# Nanobody variants against desulfoferrodoxin

The starting design is a nanobody (VHH) that lies across several β-strands of desulfoferrodoxin from Clostridia and reaches into the neighbouring loops. Every structure and outcome here is a model's prediction, not an experimental result.

Target sequence: MVSFYRCELCGNIVGLIKNGGGQLVCCGKHMTKLDANSTDAAQEKHVPLAERKDDKIYVKVGSAEHPMADEHYIEWIAVVTEKGTERVSLSPGEKPEAVFVDKGKATVYAYCNLHGLWKIEI

Starting nanobody: EVQLVESGGGLVQPGGSLTLSCAASGFTFSDAIMAWYRQAPGKKRELVAYISRSGITYYMKSVKGRFTISRDNAKNSVYLQMNSLRAEDTAVYYCAAEWYDSDFKYWGQGTLVTVSS

In silico complex, binder last:
Amino acid sequence: MVSFYRCELCGNIVGLIKNGGGQLVCCGKHMTKLDANSTDAAQEKHVPLAERKDDKIYVKVGSAEHPMADEHYIEWIAVVTEKGTERVSLSPGEKPEAVFVDKGKATVYAYCNLHGLWKIEI
Amino acid sequence: EVQLVESGGGLVQPGGSLTLSCAASGFTFSDAIMAWYRQAPGKKRELVAYISRSGITYYMKSVKGRFTISRDNAKNSVYLQMNSLRAEDTAVYYCAAEWYDSDFKYWGQGTLVTVSS
Repeated sequence: MVSFYRCELCGNIVGLIKNGGGQLVCCGKHMTKLDANSTDAAQEKHVPLAERKDDKIYVKVGSAEHPMADEHYIEWIAVVTEKGTERVSLSPGEKPEAVFVDKGKATVYAYCNLHGLWKIEI
Repeated sequence: EVQLVESGGGLVQPGGSLTLSCAASGFTFSDAIMAWYRQAPGKKRELVAYISRSGITYYMKSVKGRFTISRDNAKNSVYLQMNSLRAEDTAVYYCAAEWYDSDFKYWGQGTLVTVSS
């Protein structure tokens, strides 16, 4: 399980691989733990849409396509399994999509630069 | 012609259950992502649940654990089992068909669910 944290001053995002019980600090302040699916924004544009086919997971964000403009876009998509994490970075102008090898039970995350972290368990 | 026809809505007491059904025709059902949306009076329409072609499901936070979406591709139908209903679940529920490659959606006419004492 990986937890994601953000610095509200500089925007750094980190993934905490092992929780040792300490506090994460960036820019002199405790980092904010990102709580997925907690932002009051359109679910159909943010919750990942995932399909399993031919040992792959096809992901798009979301069932209604999210904007991919310079000021408002999906920054990355990640798949977290018991054995590891894969992350695909995206840029404005790209489609908000990614393809992963299907390694079984997973959590798929998408991060929106304005509306935060979103997920689906597959 | 594409049609999505919802049924199973009605009046139910808090804590009760309803099963919504949506019968589809006019497209290849197994190729579509099927979803339920709802719209309460004065509120925006919101996604309640979806079920993908491969059977992956999503539920909005307030219904997870209480609602179950399922599909029967042989009957061209999608279902929403709603348990432990609450007053805030009162809304018109819409069936929708969606596709991975498109933002276009087909919509049903909706079925009213009222949860009241």

Residues are numbered sequentially along each chain, without an antibody scheme. The binder's CDR2 follows the target strand from L49 to R52 and also covers target I120 and I122. CDR3 meets the target from Y58 to E65, CDR1 touches target L49, and the framework reaches target N37 and Q43. Each variant is built on and compared with the template, the best design so far, which at first is the starting design.

## CDR2 and CDR3 on the target's strands

Variant S52T/R53T/Y100R edits both loops. Binder S52 and R53 each pack on target E51 and hydrogen-bond to it, R53 through its backbone. Binder Y100 lies on target Y58, V59 and K60 and hydrogen-bonds to the latter two. Under these edits, predicted affinity for the target goes down sharply. No reliable pose emerges, so the loss cannot be traced to any one edit. The template stays.

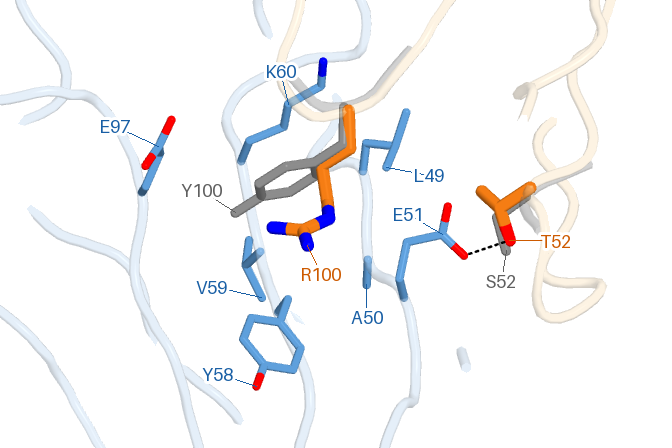
Binder edits Y100R and S52T, with old side chains in gray and new ones in orange, near target residues in blue, including E51, Y58 and K60. Each close-up shows one of several predicted models, with close polar atoms joined by dashes; only those that persist from model to model count as bonds in the text.

Y50K replaces a binder tyrosine that packs on target L49 and I120 and hydrogen-bonds to the backbone of target P48. The predicted outcome is a large loss of binding. The variant cannot be placed with confidence, but a charged, flexible lysine is probably a poor substitute for a ring covering hydrophobic side chains.

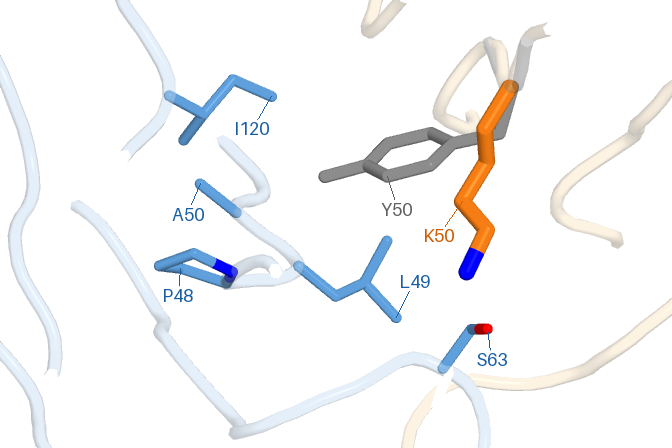
Binder edit Y50K, overlaid on the template's pose near target P48, L49 and I120.

R53K/Y100H/S102H alters binder R53, on target E51; binder Y100, on target Y58 to K60; and binder S102, which grazes target K60 and S63. Should these edits be adopted, the target is expected to be held more weakly. The new lysine keeps the arginine's contacts, but binder H100 finds no lasting partner and H102 only brushes target A64. Hydrogen bonds from binder W99 and D103 also disappear. Lost packing at position 100 is a plausible cause, though the edits are not separated.

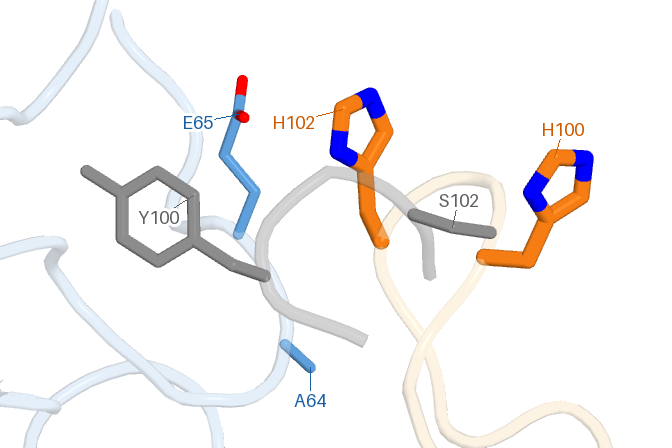
Binder edits Y100H and S102H near target A64 and E65, with the template overlaid on the variant's pose.

D103N changes a binder aspartate that packs on target E65 and hydrogen-bonds to its backbone, bringing negative charges close together. Under this edit, computed affinity goes up. Binder N103 keeps the hydrogen bond, and binder Y100 gains packing on target L49. The amide likely relieves the repulsion while preserving shape and polarity. This variant becomes the template.

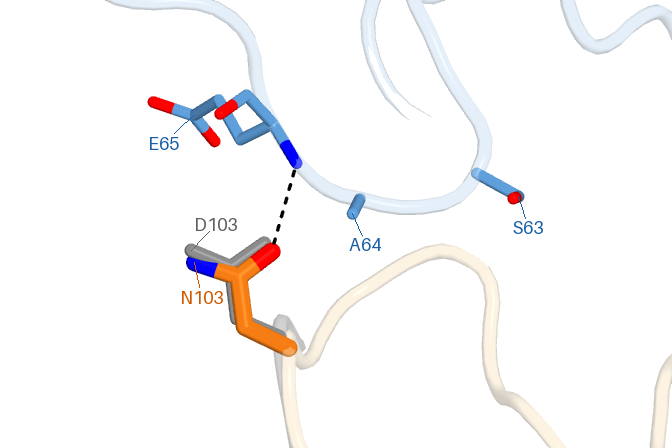
Binder edit D103N beside target S63, A64 and E65.

S54V replaces a binder serine that hydrogen-bonds to target E51 through both backbone and side chain, and also packs on target R52 and bonds to its backbone. The modelled outcome is a large loss of binding, with no dependable pose. Valine has no hydroxyl for the side-chain bonds, and its branch may crowd this polar spot.

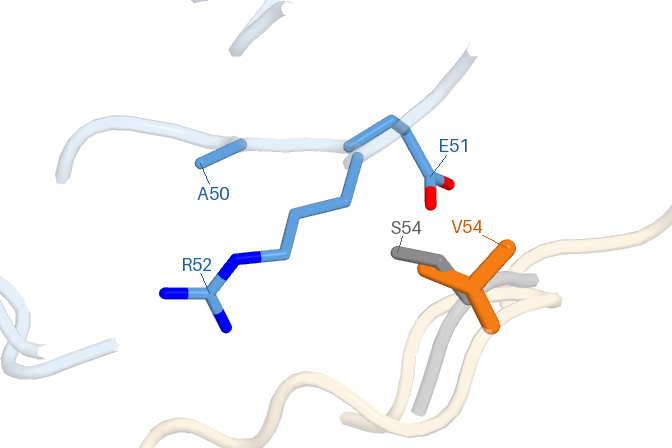
Binder edit S54V, overlaid on the template's pose near target A50, E51 and R52.

E98T/W99F/Y100M rewrites the middle of CDR3. In the template, binder E98 hydrogen-bonds to target S63, binder W99 skims target K60, and binder Y100 packs on target L49 and K60 while bonding to V59 and K60. With these edits adopted, the target is predicted to be held more tightly. Binder M100 packs across target L49, A50, E51 and Y58, while binder T98 makes little contact. The backbones of binder F99 and S102 bond to target K60, binder Y37 bonds to target S63, and binder Y50 to the backbone of target A50. A flexible hydrophobic chain may fit better between the strands, but the gain belongs to the edits as a group. All three enter the template.

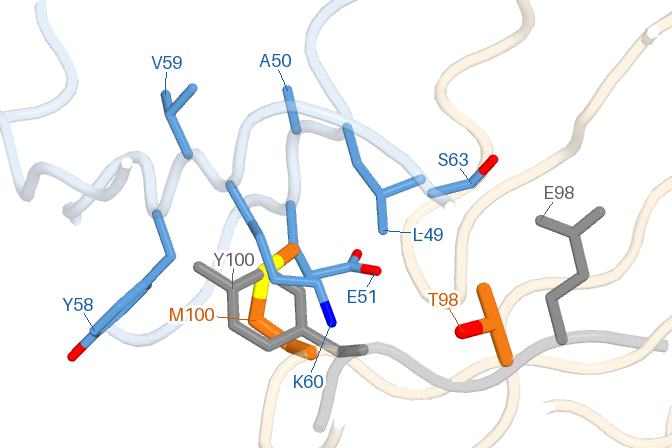
Binder edits Y100M and E98T near target L49, A50, E51, Y58 and S63.

## The CDR2 turn around target E51 and R52

S52T/S54Y/I56V changes binder S52 and S54, both hydrogen-bonded to target E51, and binder I56, which rests on target A50, E51 and I122. Under these edits, predicted affinity falls steeply. The model settles on no trustworthy pose. A tyrosine may be too bulky for position 54, although the other edits could contribute.

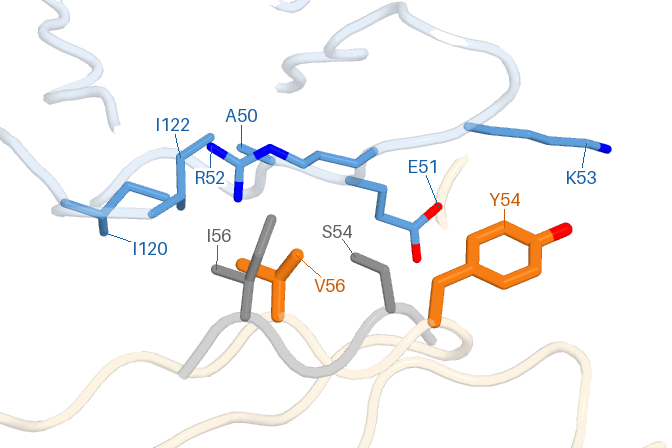
Binder edits I56V and S54Y near target A50, E51, R52 and I122.

Y50W/S54D/S102T alters binder Y50, which covers target L49 and I120; binder S54, bonded to target E51 and R52; and binder S102, whose backbone bonds to target K60. The computed outcome is a large loss of binding. The placement is too uncertain to read contacts from. An aspartate beside target E51 could be repelled and the tryptophan may not fit, but neither is tested alone.

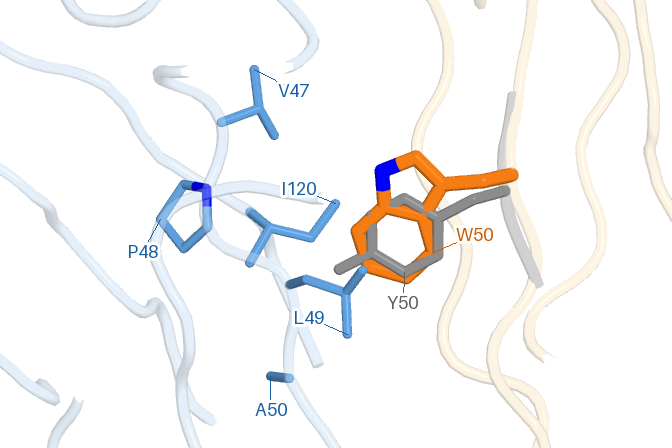
Binder edit Y50W near target P48, L49, A50 and I120.

I56E puts a carboxylate where the binder's isoleucine lies against target A50, E51 and I122. Should it be adopted, the target is expected to be held far more weakly. Binder E56 still touches target I122 and forms a salt bridge with target R52, and further salt bridges appear elsewhere. However, it leaves target A50 and E51, and binder S52 loses its hydrogen bond to E51. The charge pairs apparently cannot repay the lost hydrophobic cover and hydrogen bonding.

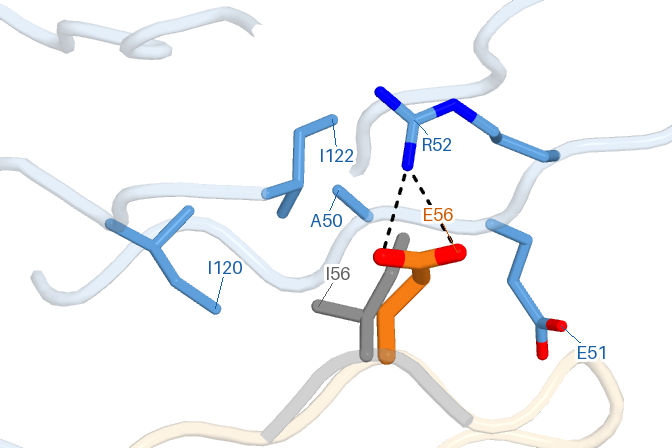
Binder edit I56E near target A50, E51, R52 and I122.

S54Q lengthens the binder side chain that bonds to target E51 and the backbone of target R52. The predicted outcome is a large loss of binding. Binder Q54 still reaches that backbone, but neither it nor binder S52 hydrogen-bonds to target E51, and binder Y37 and Y50 lose their bonds to target S63 and A50. Polarity alone seems insufficient here, and serine's short reach probably matters.

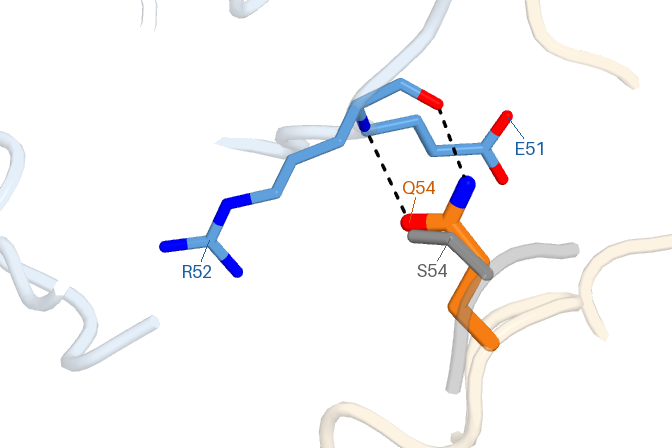
Binder edit S54Q beside target E51 and R52.

R53S shortens a binder arginine that packs on target E51, bonds to it through the backbone, and sits near the like charge of target K53. The modelled outcome is a gain in binding. Binder S53 keeps the backbone bond and adds a side-chain hydrogen bond to target E51. That bond and the removal of charge repulsion probably both help. R53S joins the template.

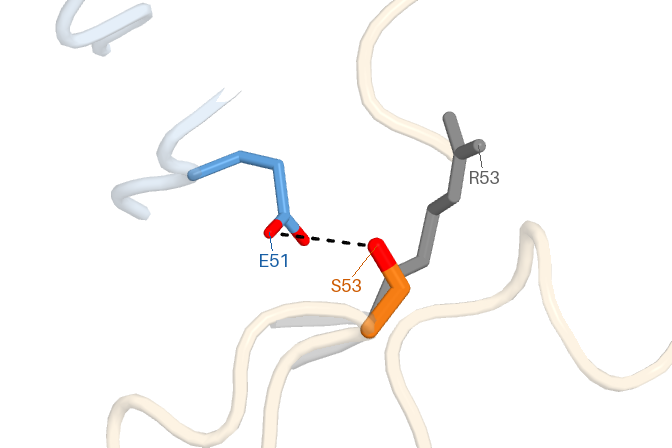
Binder edit R53S beside target E51.

## The flanks, from target S63 to I122

K105S replaces a binder lysine in only glancing contact with target S63 and A64. Should it be adopted, the target is predicted to be held about equally tightly. Binder S105 just brushes target S63, and binder N103 loses a hydrogen bond to target E65 at no evident cost. Position 105 appears peripheral, and the template keeps its lysine.

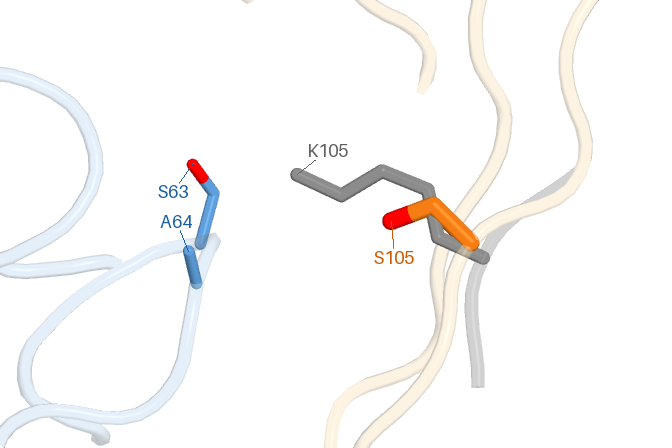
Binder edit K105S near target S63 and A64.

Y58T removes the ring of the binder's own Y58, which packs on target Q43, V47 and I120 and hydrogen-bonds to Q43. Under this edit, computed affinity drops sharply. Binder T58 reaches only target I120. Threonine is probably too short to span the gap from that strand to the helix carrying target Q43, and new packing elsewhere does not compensate.

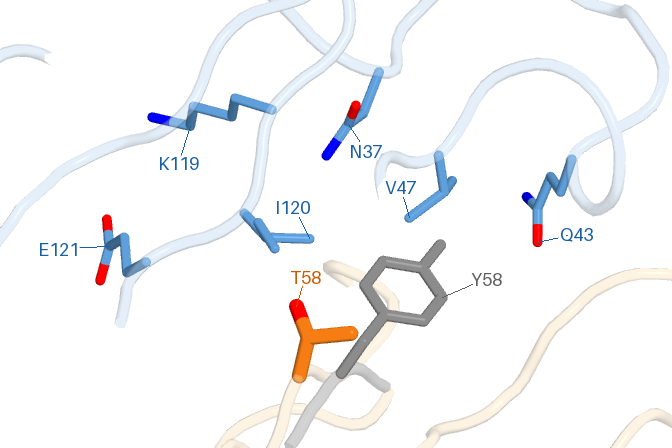
Binder edit Y58T near target Q43, V47 and I120.

I56S places a small polar residue where binder I56 covers target A50, E51 and I122. The predicted outcome is a large loss of binding. Binder S56 retains only target I122, while binder S54 lets go of target R52 and binder Y50 loses its bond to target A50. Together with I56E, this suggests that the isoleucine's nonpolar bulk both fills space and steadies its neighbours.

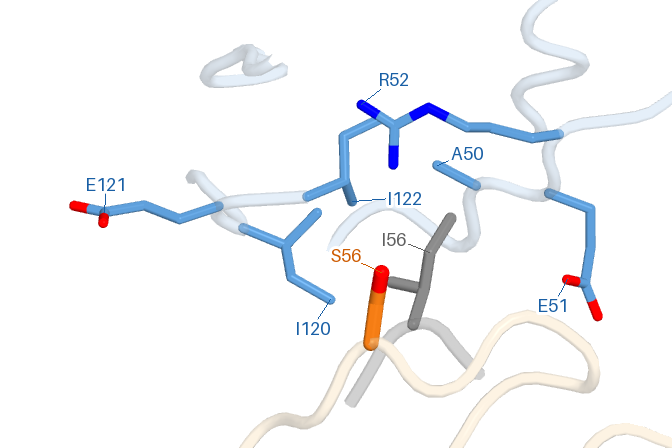
Binder edit I56S near target A50, E51, R52 and I122.

## The central strand, target L49 to E51

S52L/S53R/K105L changes binder S52 and S53, both hydrogen-bonded to target E51, and binder K105, at the fringe of target S63 and A64. With these edits adopted, the target is expected to be held far more weakly. The nanobody takes a different pose, with binder L52 on target G28, binder L105 on target E8, and binder R53 without a stable contact. Losing the hydroxyls that hold target E51 may release CDR2, though no single edit can be blamed.

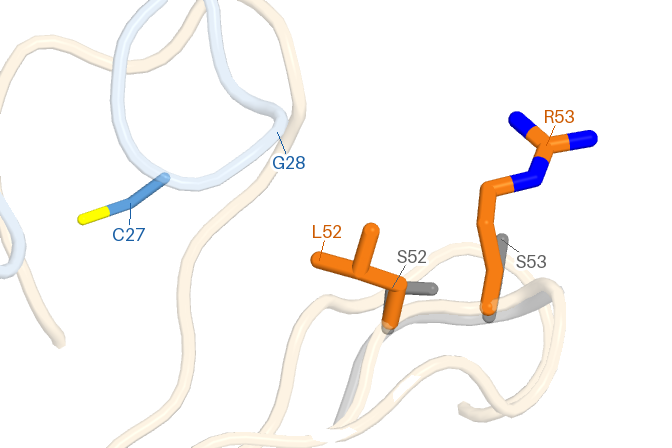
Binder edits S52L and S53R near target C27 and G28, with the template overlaid on the variant's pose.

I33L moves the branch point of the binder's CDR1 residue that packs on target L49. Under this edit, modelled affinity goes down. Binder L33 still touches target L49, while binder M100 trades target A50 for V59. These small shifts do not clearly explain the loss.

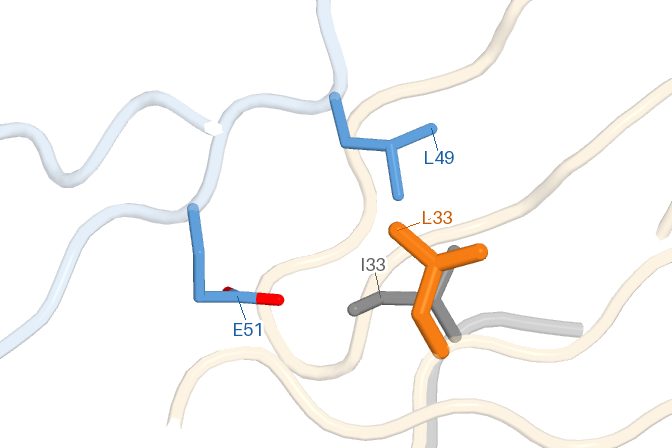
Binder edit I33L near target L49 and E51.

M100P replaces the binder methionine that stretches over target L49, A50, E51, Y58 and K60. The computed outcome is a large loss of binding. Binder P100 makes a backbone hydrogen bond to target K60 but none of that packing, and binder Y37, Y50 and F99 lose hydrogen bonds. Proline likely cannot reach across the strands, and its rigid ring may distort CDR3.

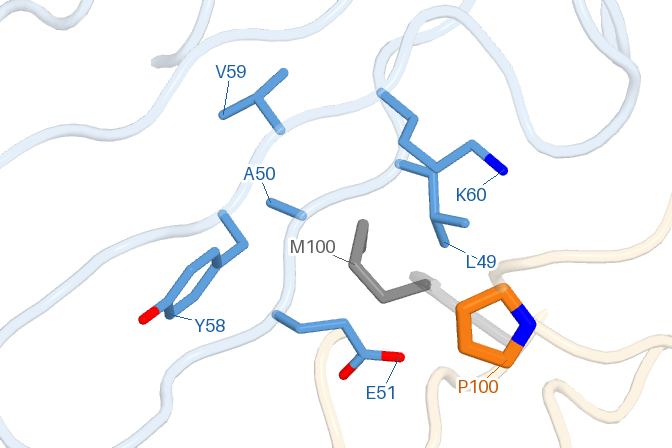
Binder edit M100P near target L49, A50, E51, Y58 and K60.

S52K puts a lysine in place of a binder serine that hydrogen-bonds to target E51. Should it be adopted, the target is predicted to be held far more weakly. No convincing pose is found. Although lysine complements the glutamate's charge, there is probably no room for a long side chain so close to the strand.

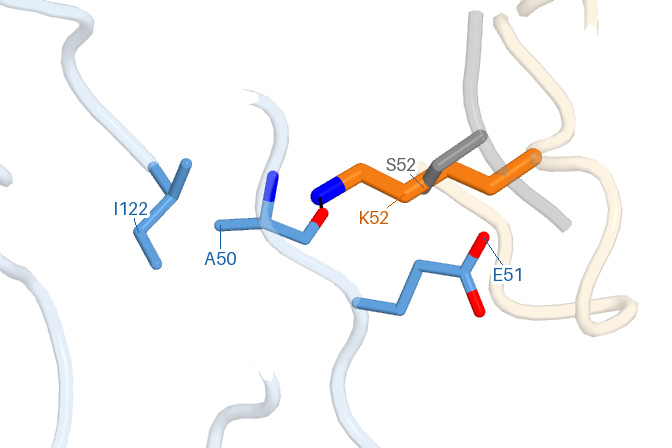
Binder edit S52K near target A50, E51 and I122.

## The whole interface

The best design of the series is the last template, R53S/E98T/W99F/Y100M/D103N. It is predicted to bind far better than the start, and its interface is modelled with confidence.

Final nanobody: EVQLVESGGGLVQPGGSLTLSCAASGFTFSDAIMAWYRQAPGKKRELVAYISSSGITYYMKSVKGRFTISRDNAKNSVYLQMNSLRAEDTAVYYCAATFMDSNFKYWGQGTLVTVSS

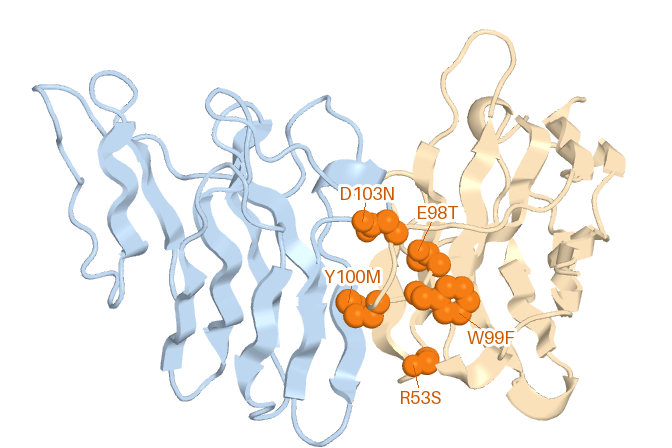
The final complex, with the target in pale blue, the binder in pale orange, and side chains that differ from the start as orange spheres.

The predictions favor small hydroxyl side chains at binder positions 52, 53 and 54, where serines surround target E51 with hydrogen bonds. Around them they favor nonpolar and aromatic cover: binder I33 on target L49, binder Y50 on target L49 and I120, binder I56 between target A50 and I122, and binder Y58 spanning target Q43 to I120. In CDR3 they favor a long hydrophobic residue at 100, best seen as methionine alongside T98 and F99, with backbone bonds to target K60 and a neutral amide at binder 103 beside target E65. Binder position 105 tolerates a serine.

The predictions argue against enlarging binder S52 or S54, shrinking binder I56 or Y58, and placing proline at 100. They also disfavor like charges near target K53 or E65, and charged replacements for binder Y50 or I56, even where a salt bridge can form.